# Substitutions in a nanobody against a betaproteobacterial protein

The target is a gamma-butyrobetaine hydroxylase-like N-terminal domain-containing protein from Betaproteobacteria.

Target sequence: MSAAPGRSQASSHRSPQGEGTPVSADAVHPVDIVHHQASGQLDIGWSDGLQASMSSRDLRCACRCAACVKLRRDGLGPTPPATTRMTELHPVGEFGLQLCFDDGHDRGIYPWPYLRELSSTLASEA

Starting nanobody, numbered sequentially along the chain: EVQLVESGGGLVQAGGSLRLSCVASGITFRGISMAWYRQPPGNERDWVATIILRGTEYADSVKGRFTVSRDNAKNTLYLQMNSLEPEDTATYYCWDNYNSIWGQGTLVTVSS

Co-folded model of the target and the binder:
């Protein structure tokens, strides 16, 4: 990658959509995934035409891992700052994505149905 | 900038019902993760329920009696409280996790 664009918006963050994503009979699946490191946005294009752009902060607030569940029950968070940035995303088999954030949190697994729900909720004004 | 305003509290007999509302406003309100907490008189604030999108979780003491829900078009979070007990007496607070903002609270008093 040259430094001219700052970073590729269509870089290696694209997942191989037809290969390892055994979506259930419900059938909607991602076809395009772009992580914009400068803005912190995660863009997902879905097979039914929905286009979503979700901020790192929104995704961090939506984490459902056991540690985040406990923090909410205890009234302790998670309360990510506006500057929160997703640093990495990793496919988890055919299940979904692991999202890693600049606060060191990497335990969040986001199933494709959950990412679709987030996409639908957040994309209505994008 | 984000503001949360609870309403719907009041005095109710044991076994009765109330519905609390929390209306949110502000350009940075996202509404993804919201919760209800309560503070009984003279005690610490306790978690009641959380909603993240369609997913809900409840404290054991209220499970089956309380239902959290939301209306995104109105930026409103609800807490339907049924089968109220005197132990449910508290000031109830709405919490917006994204902005780390509490509402002002609404008092619920359950008489025996």

All structures and binding outcomes here come from computed complexes and their interfaces, not from measurement.

## Glutamine in place of Leu53

The binder's Leu53, in CDR2, rests against target Tyr114, Glu117, Leu118 and Thr121. What is the verdict on glutamine here?

Unfavorable: predicted binding is much weaker, so leucine stays. The mutant has no reliable pose. A polar amide probably suits this largely hydrophobic helical patch poorly.

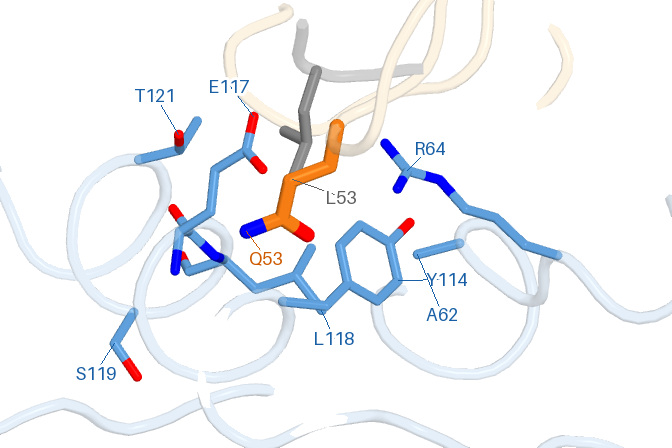
Glutamine (orange) in place of Leu53 (gray), overlaid on the earlier pose near target Tyr114, Glu117, Leu118 and Thr121 (blue). Throughout, dashed lines are the polar contacts of just the one model drawn; some don't hold up in repeat predictions, and the text doesn't count them.

## Glutamate in place of Arg30

In CDR1, the binder's Arg30 forms a salt bridge with target Asp58. Does predicted binding go down with glutamate?

Yes, it falls sharply, and arginine is retained. The complex can no longer be modelled with confidence. Reversing the charge likely turns attraction to Asp58 into repulsion.

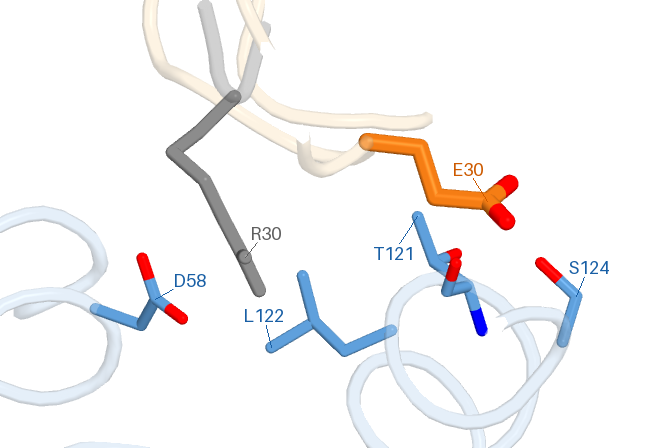
Glutamate in place of Arg30, overlaid on the earlier pose near target Asp58, Thr121 and Leu122.

## Lysine in place of Ser100

The binder's Ser100, in CDR3, only grazes target Thr79. Does lysine favor or disfavor binding?

It is predicted to do neither, so serine stays. Lysine lies against Thr79, and binder Tyr98 gains a hydrogen bond to target Asp58, but these additions bring no evident benefit.

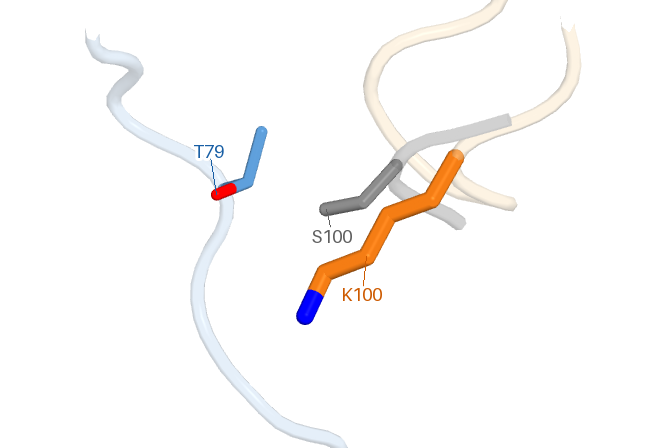
Lysine in place of Ser100, beside target Thr79.

## Asparagine in place of Ile32

The binder's Ile32, in CDR1, nestles against Asp58, Ala62 and Leu122 on the target's helices. Might an asparagine mutant be expected to bind more poorly?

Yes, far poorer binding is expected, and isoleucine remains. No dependable binding arrangement emerges. Asparagine is similar in size but polar, which suggests that this site needs a hydrophobic side chain.

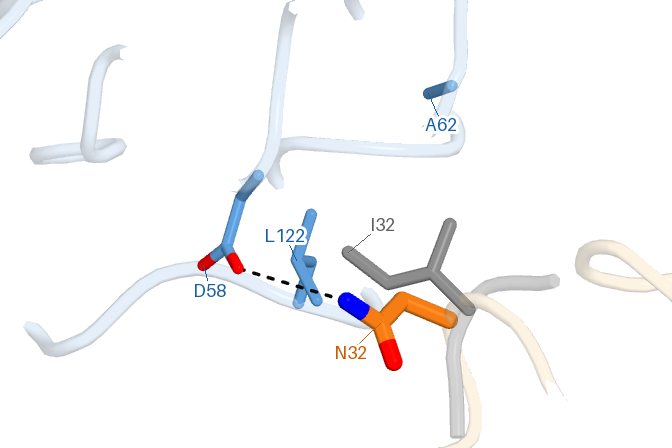
Asparagine in place of Ile32, with target Asp58, Ala62 and Leu122.

## Arginine in place of Gly55

The binder's Gly55, in CDR2, just brushes target Arg64. Is arginine here a substitution to keep or toss?

Keep: predicted binding improves, making this the best design so far. Arginine lies against target Arg64 and Tyr114 and forms a salt bridge with Glu117. Binder Ile52 loses its backbone hydrogen bond to Arg64 and its contact with target Arg72. In this setting, the gains may outweigh both those losses and the like charge of Arg64.

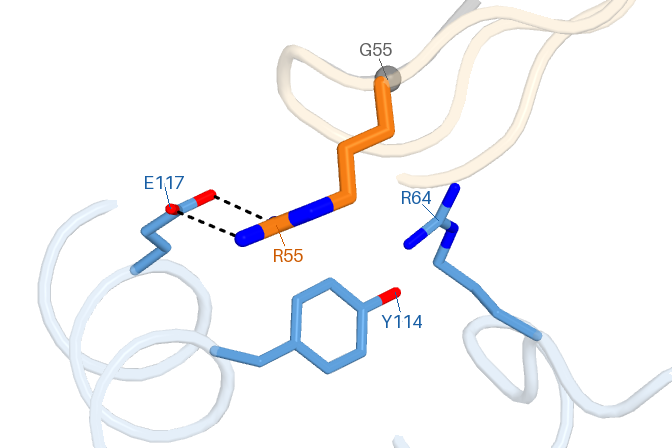
Arginine in place of Gly55, with target Arg64, Tyr114 and Glu117.

## Aspartate in place of Tyr98

In CDR3, the binder's Tyr98 leans on target Arg57, Asp58 and Cys61, and its backbone hydrogen-bonds to Arg57. Is aspartate good or bad for binding?

Very bad, by prediction, so tyrosine stays. The backbone bond survives, but the packing disappears, and binder Ile32 and Trp95 lose touch with target Leu122 and Thr79, respectively. A short carboxylate probably cannot replace the ring's broad surface.

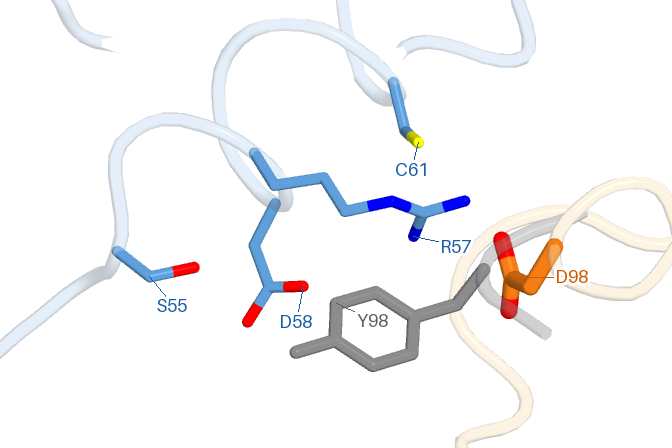
Aspartate in place of Tyr98, with target Arg57, Asp58 and Cys61.

## Proline in place of Gly31

The binder's Gly31, in CDR1, has no consistent contact with the target. What is the verdict on proline?

Favorable: predicted binding is much stronger, and proline joins Arg55 in the best design so far. It rests on target Glu125. Binder Ile32 gains contact with target Cys61, binder Trp95 trades target Thr79 for Gly77, and binder Asn97 hydrogen-bonds to Thr79. Besides adding surface, proline may hold a flexible loop in a shape suited to the target.

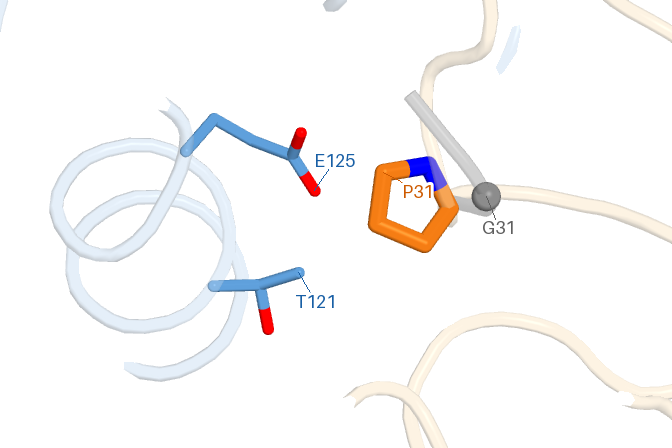
Proline in place of Gly31, with target Thr121 and Glu125.

## Phenylalanine in place of Arg55

The binder's Arg55 touches target Arg64 and Tyr114 and pairs with Glu117. Does predicted binding drop with phenylalanine?

No, it stays about level, and arginine is retained. The ring still meets Arg64 and Tyr114, while the backbone of binder Arg54 gains a hydrogen bond to Glu117. Losing the salt bridge may be offset by relief from repulsion, or this side chain may simply matter little here.

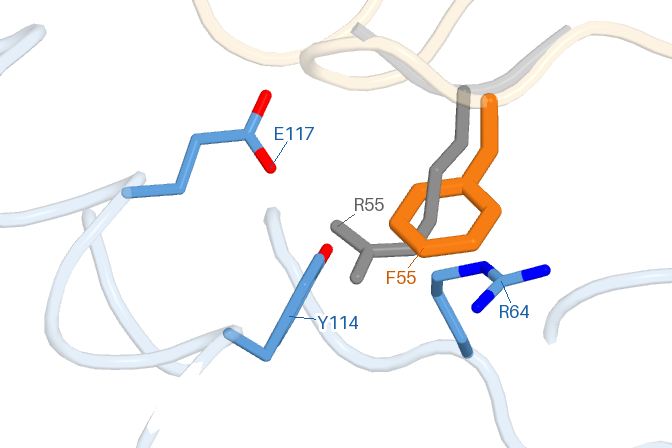
Phenylalanine in place of Arg55, with target Arg64, Tyr114 and Glu117.

## Alanine in place of Pro31

The binder's Pro31 sits against target Glu125. Does alanine favor or disfavor binding?

It strongly disfavors predicted binding, so proline stays. Alanine makes no lasting contact, and hydrogen bonds vanish from binder Asn97 to target Thr79 and from binder Tyr98 to target Asp58. Since glycine and alanine both fall well short, the benefit seems to require proline's ring, through packing, rigidity or both.

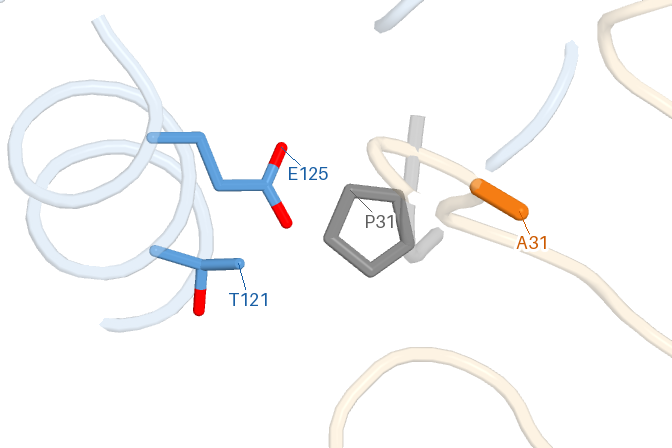
Alanine in place of Pro31, with target Thr121 and Glu125.

## Glutamine in place of Ile52

In CDR2, the binder's Ile52 fits against target Arg64, Arg72 and Tyr114. Might the glutamine mutant bind more poorly?

Yes, much poorer binding is expected, and isoleucine remains. Yet glutamine hydrogen-bonds to each of those residues and to the backbone of target Ala62. These bonds probably fail to repay the cost of taking an amide out of water and giving up a hydrophobic side chain.

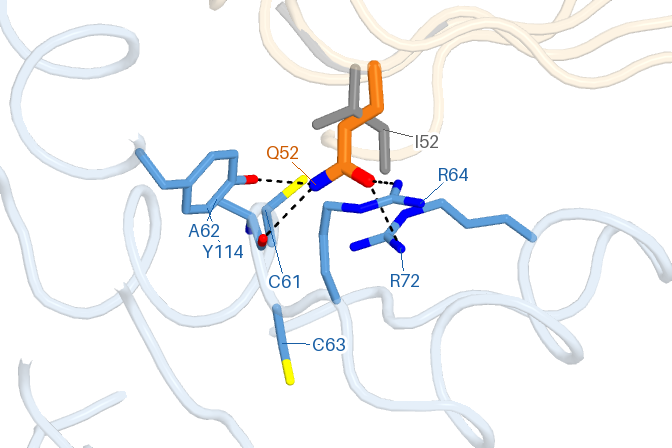
Glutamine in place of Ile52, with target Ala62, Arg64, Arg72 and Tyr114.

## Lysine in place of Ser100, alongside Pro31 and Arg55

In the best design so far, the binder's Ser100 now rests on target Thr79. Should lysine be kept or tossed in this setting?

Tossed: predicted binding worsens. Lysine still touches Thr79, but binder Asn97 shifts a hydrogen bond from Thr79 to the backbone of target Gly77, which binder Trp95 no longer contacts. This rearrangement may be why a previously neutral substitution now carries a cost.

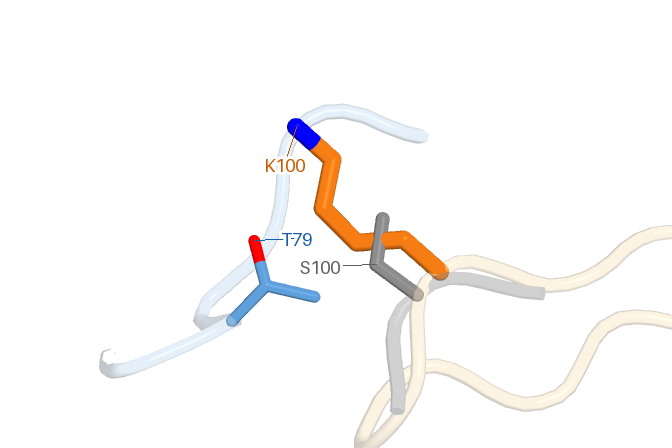
Lysine in place of Ser100, next to target Thr79.

## Asparagine in place of Tyr98

The binder's Tyr98 covers target Arg57, Asp58 and Cys61, hydrogen-bonding to Asp58 and, through its backbone, to Arg57. Is asparagine good or bad for binding?

It is predicted to be very bad, so tyrosine stays. The hydrogen bonds persist while the packing goes, and binder Ile32 also parts from Cys61. Together with the aspartate mutant, this suggests that the ring's surface is tyrosine's main contribution.

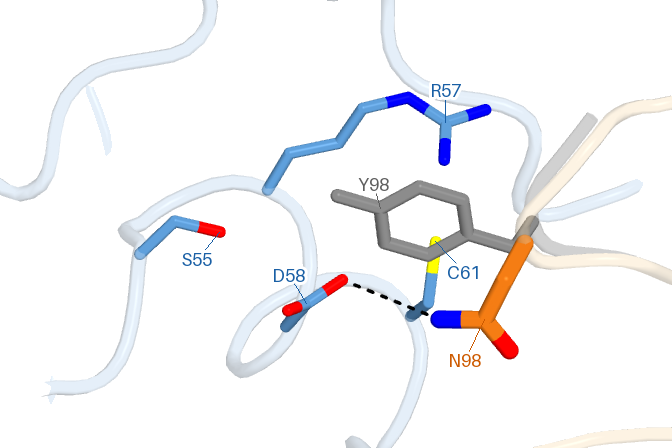
Asparagine in place of Tyr98, with target Arg57, Asp58 and Cys61.

## Glycine in place of Leu53

The binder's Leu53 still lies along target Tyr114, Glu117, Leu118 and Thr121. What is the verdict on glycine?

Unfavorable: modelled binding is weaker, and leucine is retained. Glycine only skims Leu118 and Thr121, so lost hydrophobic packing is the likely cause. The penalty is milder than glutamine's, perhaps because a gap costs less than a misplaced amide, though the two mutants come from different designs.

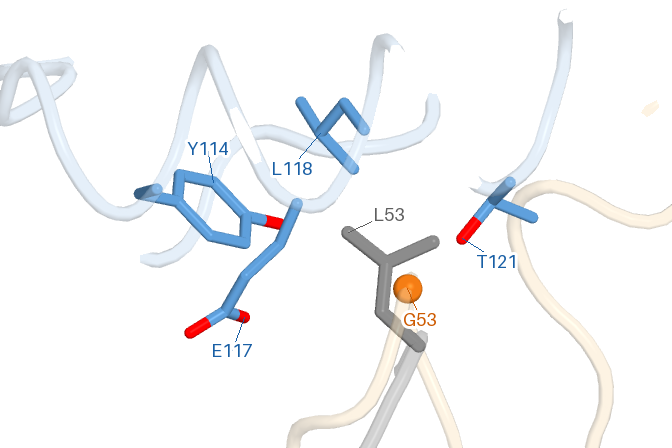
Glycine in place of Leu53, with target Tyr114, Glu117, Leu118 and Thr121.

## Lysine in place of Ile32

The binder's Ile32 now sits among target Asp58, Cys61, Ala62, Leu118 and Leu122. Does predicted binding decline with lysine?

Yes, steeply, and isoleucine stays. The mutant cannot be placed reliably on the target. Although Asp58 offers an opposite charge, the surroundings are mostly nonpolar and probably reject lysine much as they do asparagine.

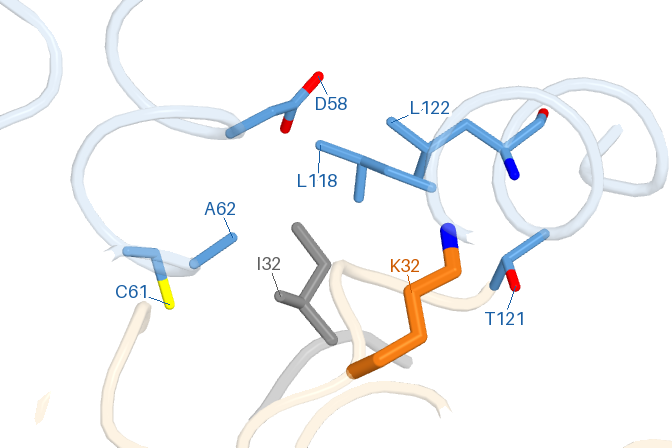
Lysine in place of Ile32, overlaid on the earlier pose near target Asp58, Cys61, Ala62, Leu118 and Leu122.

## Asparagine in place of Ser100

The binder's Ser100 meets Thr79 in a target loop. Does asparagine favor or disfavor binding?

It favors predicted binding and joins Pro31 and Arg55 in the best design so far. Asparagine keeps the Thr79 contact, and binder Trp95 reaches target Leu76. However, binder Ile52 leaves target Tyr114, and binder Asn97 loses a hydrogen bond to Thr79. These mixed changes do not clearly explain the gain.

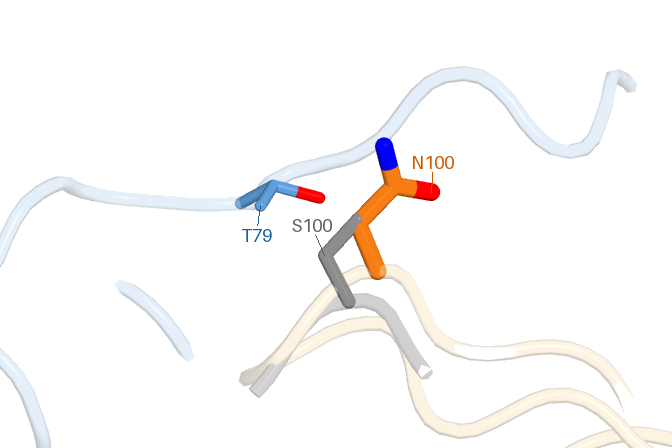
Asparagine in place of Ser100, beside target Thr79.

## Glutamine in place of Arg55

The binder's Arg55 retains its salt bridge to target Glu117 and its contacts with Arg64 and Tyr114. Might the glutamine mutant bind more poorly?

No, similar binding is expected, and arginine stays. Glutamine makes only glancing contact with Arg64 and Glu117, suggesting that arginine's interactions add little net benefit to this design.

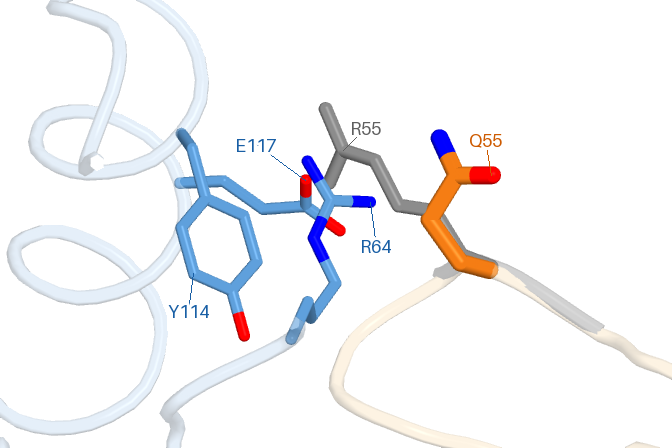
Glutamine in place of Arg55, with target Arg64, Tyr114 and Glu117.

## Glycine in place of Arg55

The binder's Arg55, which meets target Arg64, Tyr114 and Glu117, began as glycine. Is the reversion one to keep or toss?

Either: predicted binding is essentially unchanged, and arginine is left in place. Glycine makes no persistent contact. Arginine's earlier advantage seems to depend on context, and binder Pro31 and Asn100 may have made it dispensable.

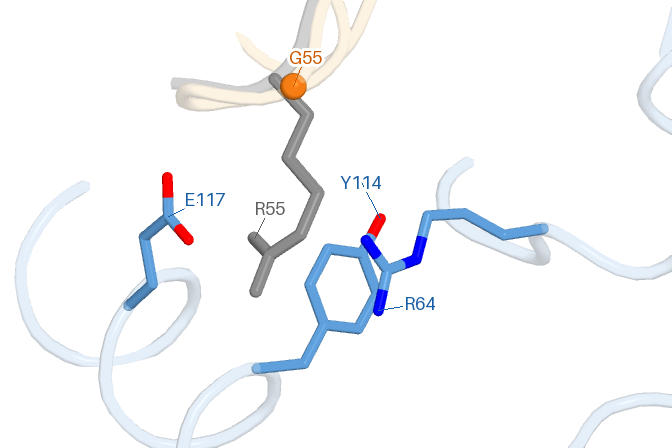
Glycine in place of Arg55, with target Arg64, Tyr114 and Glu117.

## Aspartate in place of Ile52

The binder's Ile52 now presses against target Ala62 and Arg64. Is aspartate good or bad for binding?

Very bad, according to the prediction, so isoleucine remains. Aspartate forms a salt bridge and a backbone hydrogen bond with Arg64, but the packing is gone, and binder Arg55 loses its contact with target Tyr114 and its salt bridge to Glu117. As with glutamine, polar bonds appear to be a poor exchange for a hydrophobic fit.

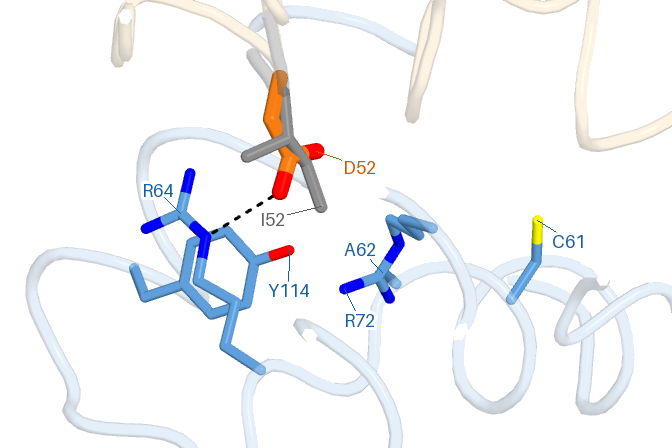
Aspartate in place of Ile52, with target Ala62, Arg64, Arg72 and Tyr114.

## The resulting design and what the target wants

The best design overall carries proline in place of Gly31, arginine in place of Gly55 and asparagine in place of Ser100. It is predicted to bind far better than the starting nanobody, with a confidently modelled interface.

Final sequence: EVQLVESGGGLVQAGGSLRLSCVASGITFRPISMAWYRQPPGNERDWVATIILRRTEYADSVKGRFTVSRDNAKNTLYLQMNSLEPEDTATYYCWDNYNNIWGQGTLVTVSS

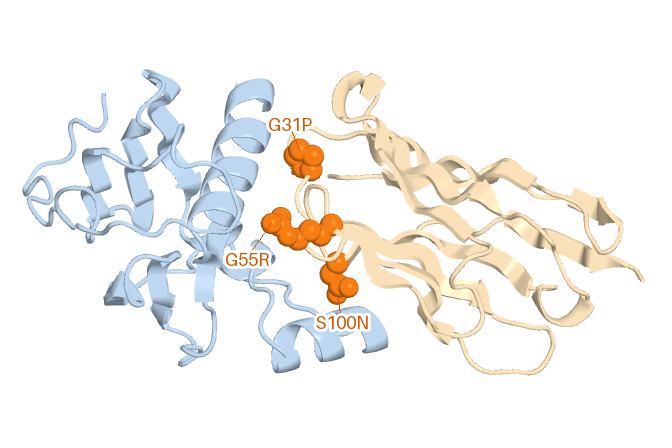
The whole final complex, with the target pale blue, the binder pale orange and the binder's Pro31, Arg55 and Asn100 side chains as orange spheres.

Above all, the predictions favor hydrophobic packing on and beside the target's helices. Binder Ile32 fills the patch around target Cys61, Ala62 and Leu118, and binder Ile52 meets target Ala62 and Arg64. Binder Leu53 lies along the target from Tyr114 to Thr121, while the aromatic ring of binder Tyr98 covers target Arg57, Asp58 and Cys61.

Around this core, they favor a positive charge at binder position 30 facing target Asp58, proline at binder position 31, and asparagine over serine or lysine at binder position 100. Binder position 55 is tolerant once Pro31 is present. Other modelled contacts, including those of binder Tyr37, Trp47, Glu57, Trp95 and Asn97 along target residues 72 to 79, are not tested by substitution.

The predictions argue against reversing the charge of binder Arg30, removing the rings of Pro31 or Tyr98, shrinking Leu53 to glycine, or putting polar side chains in the hydrophobic core, even where they add hydrogen bonds or a salt bridge.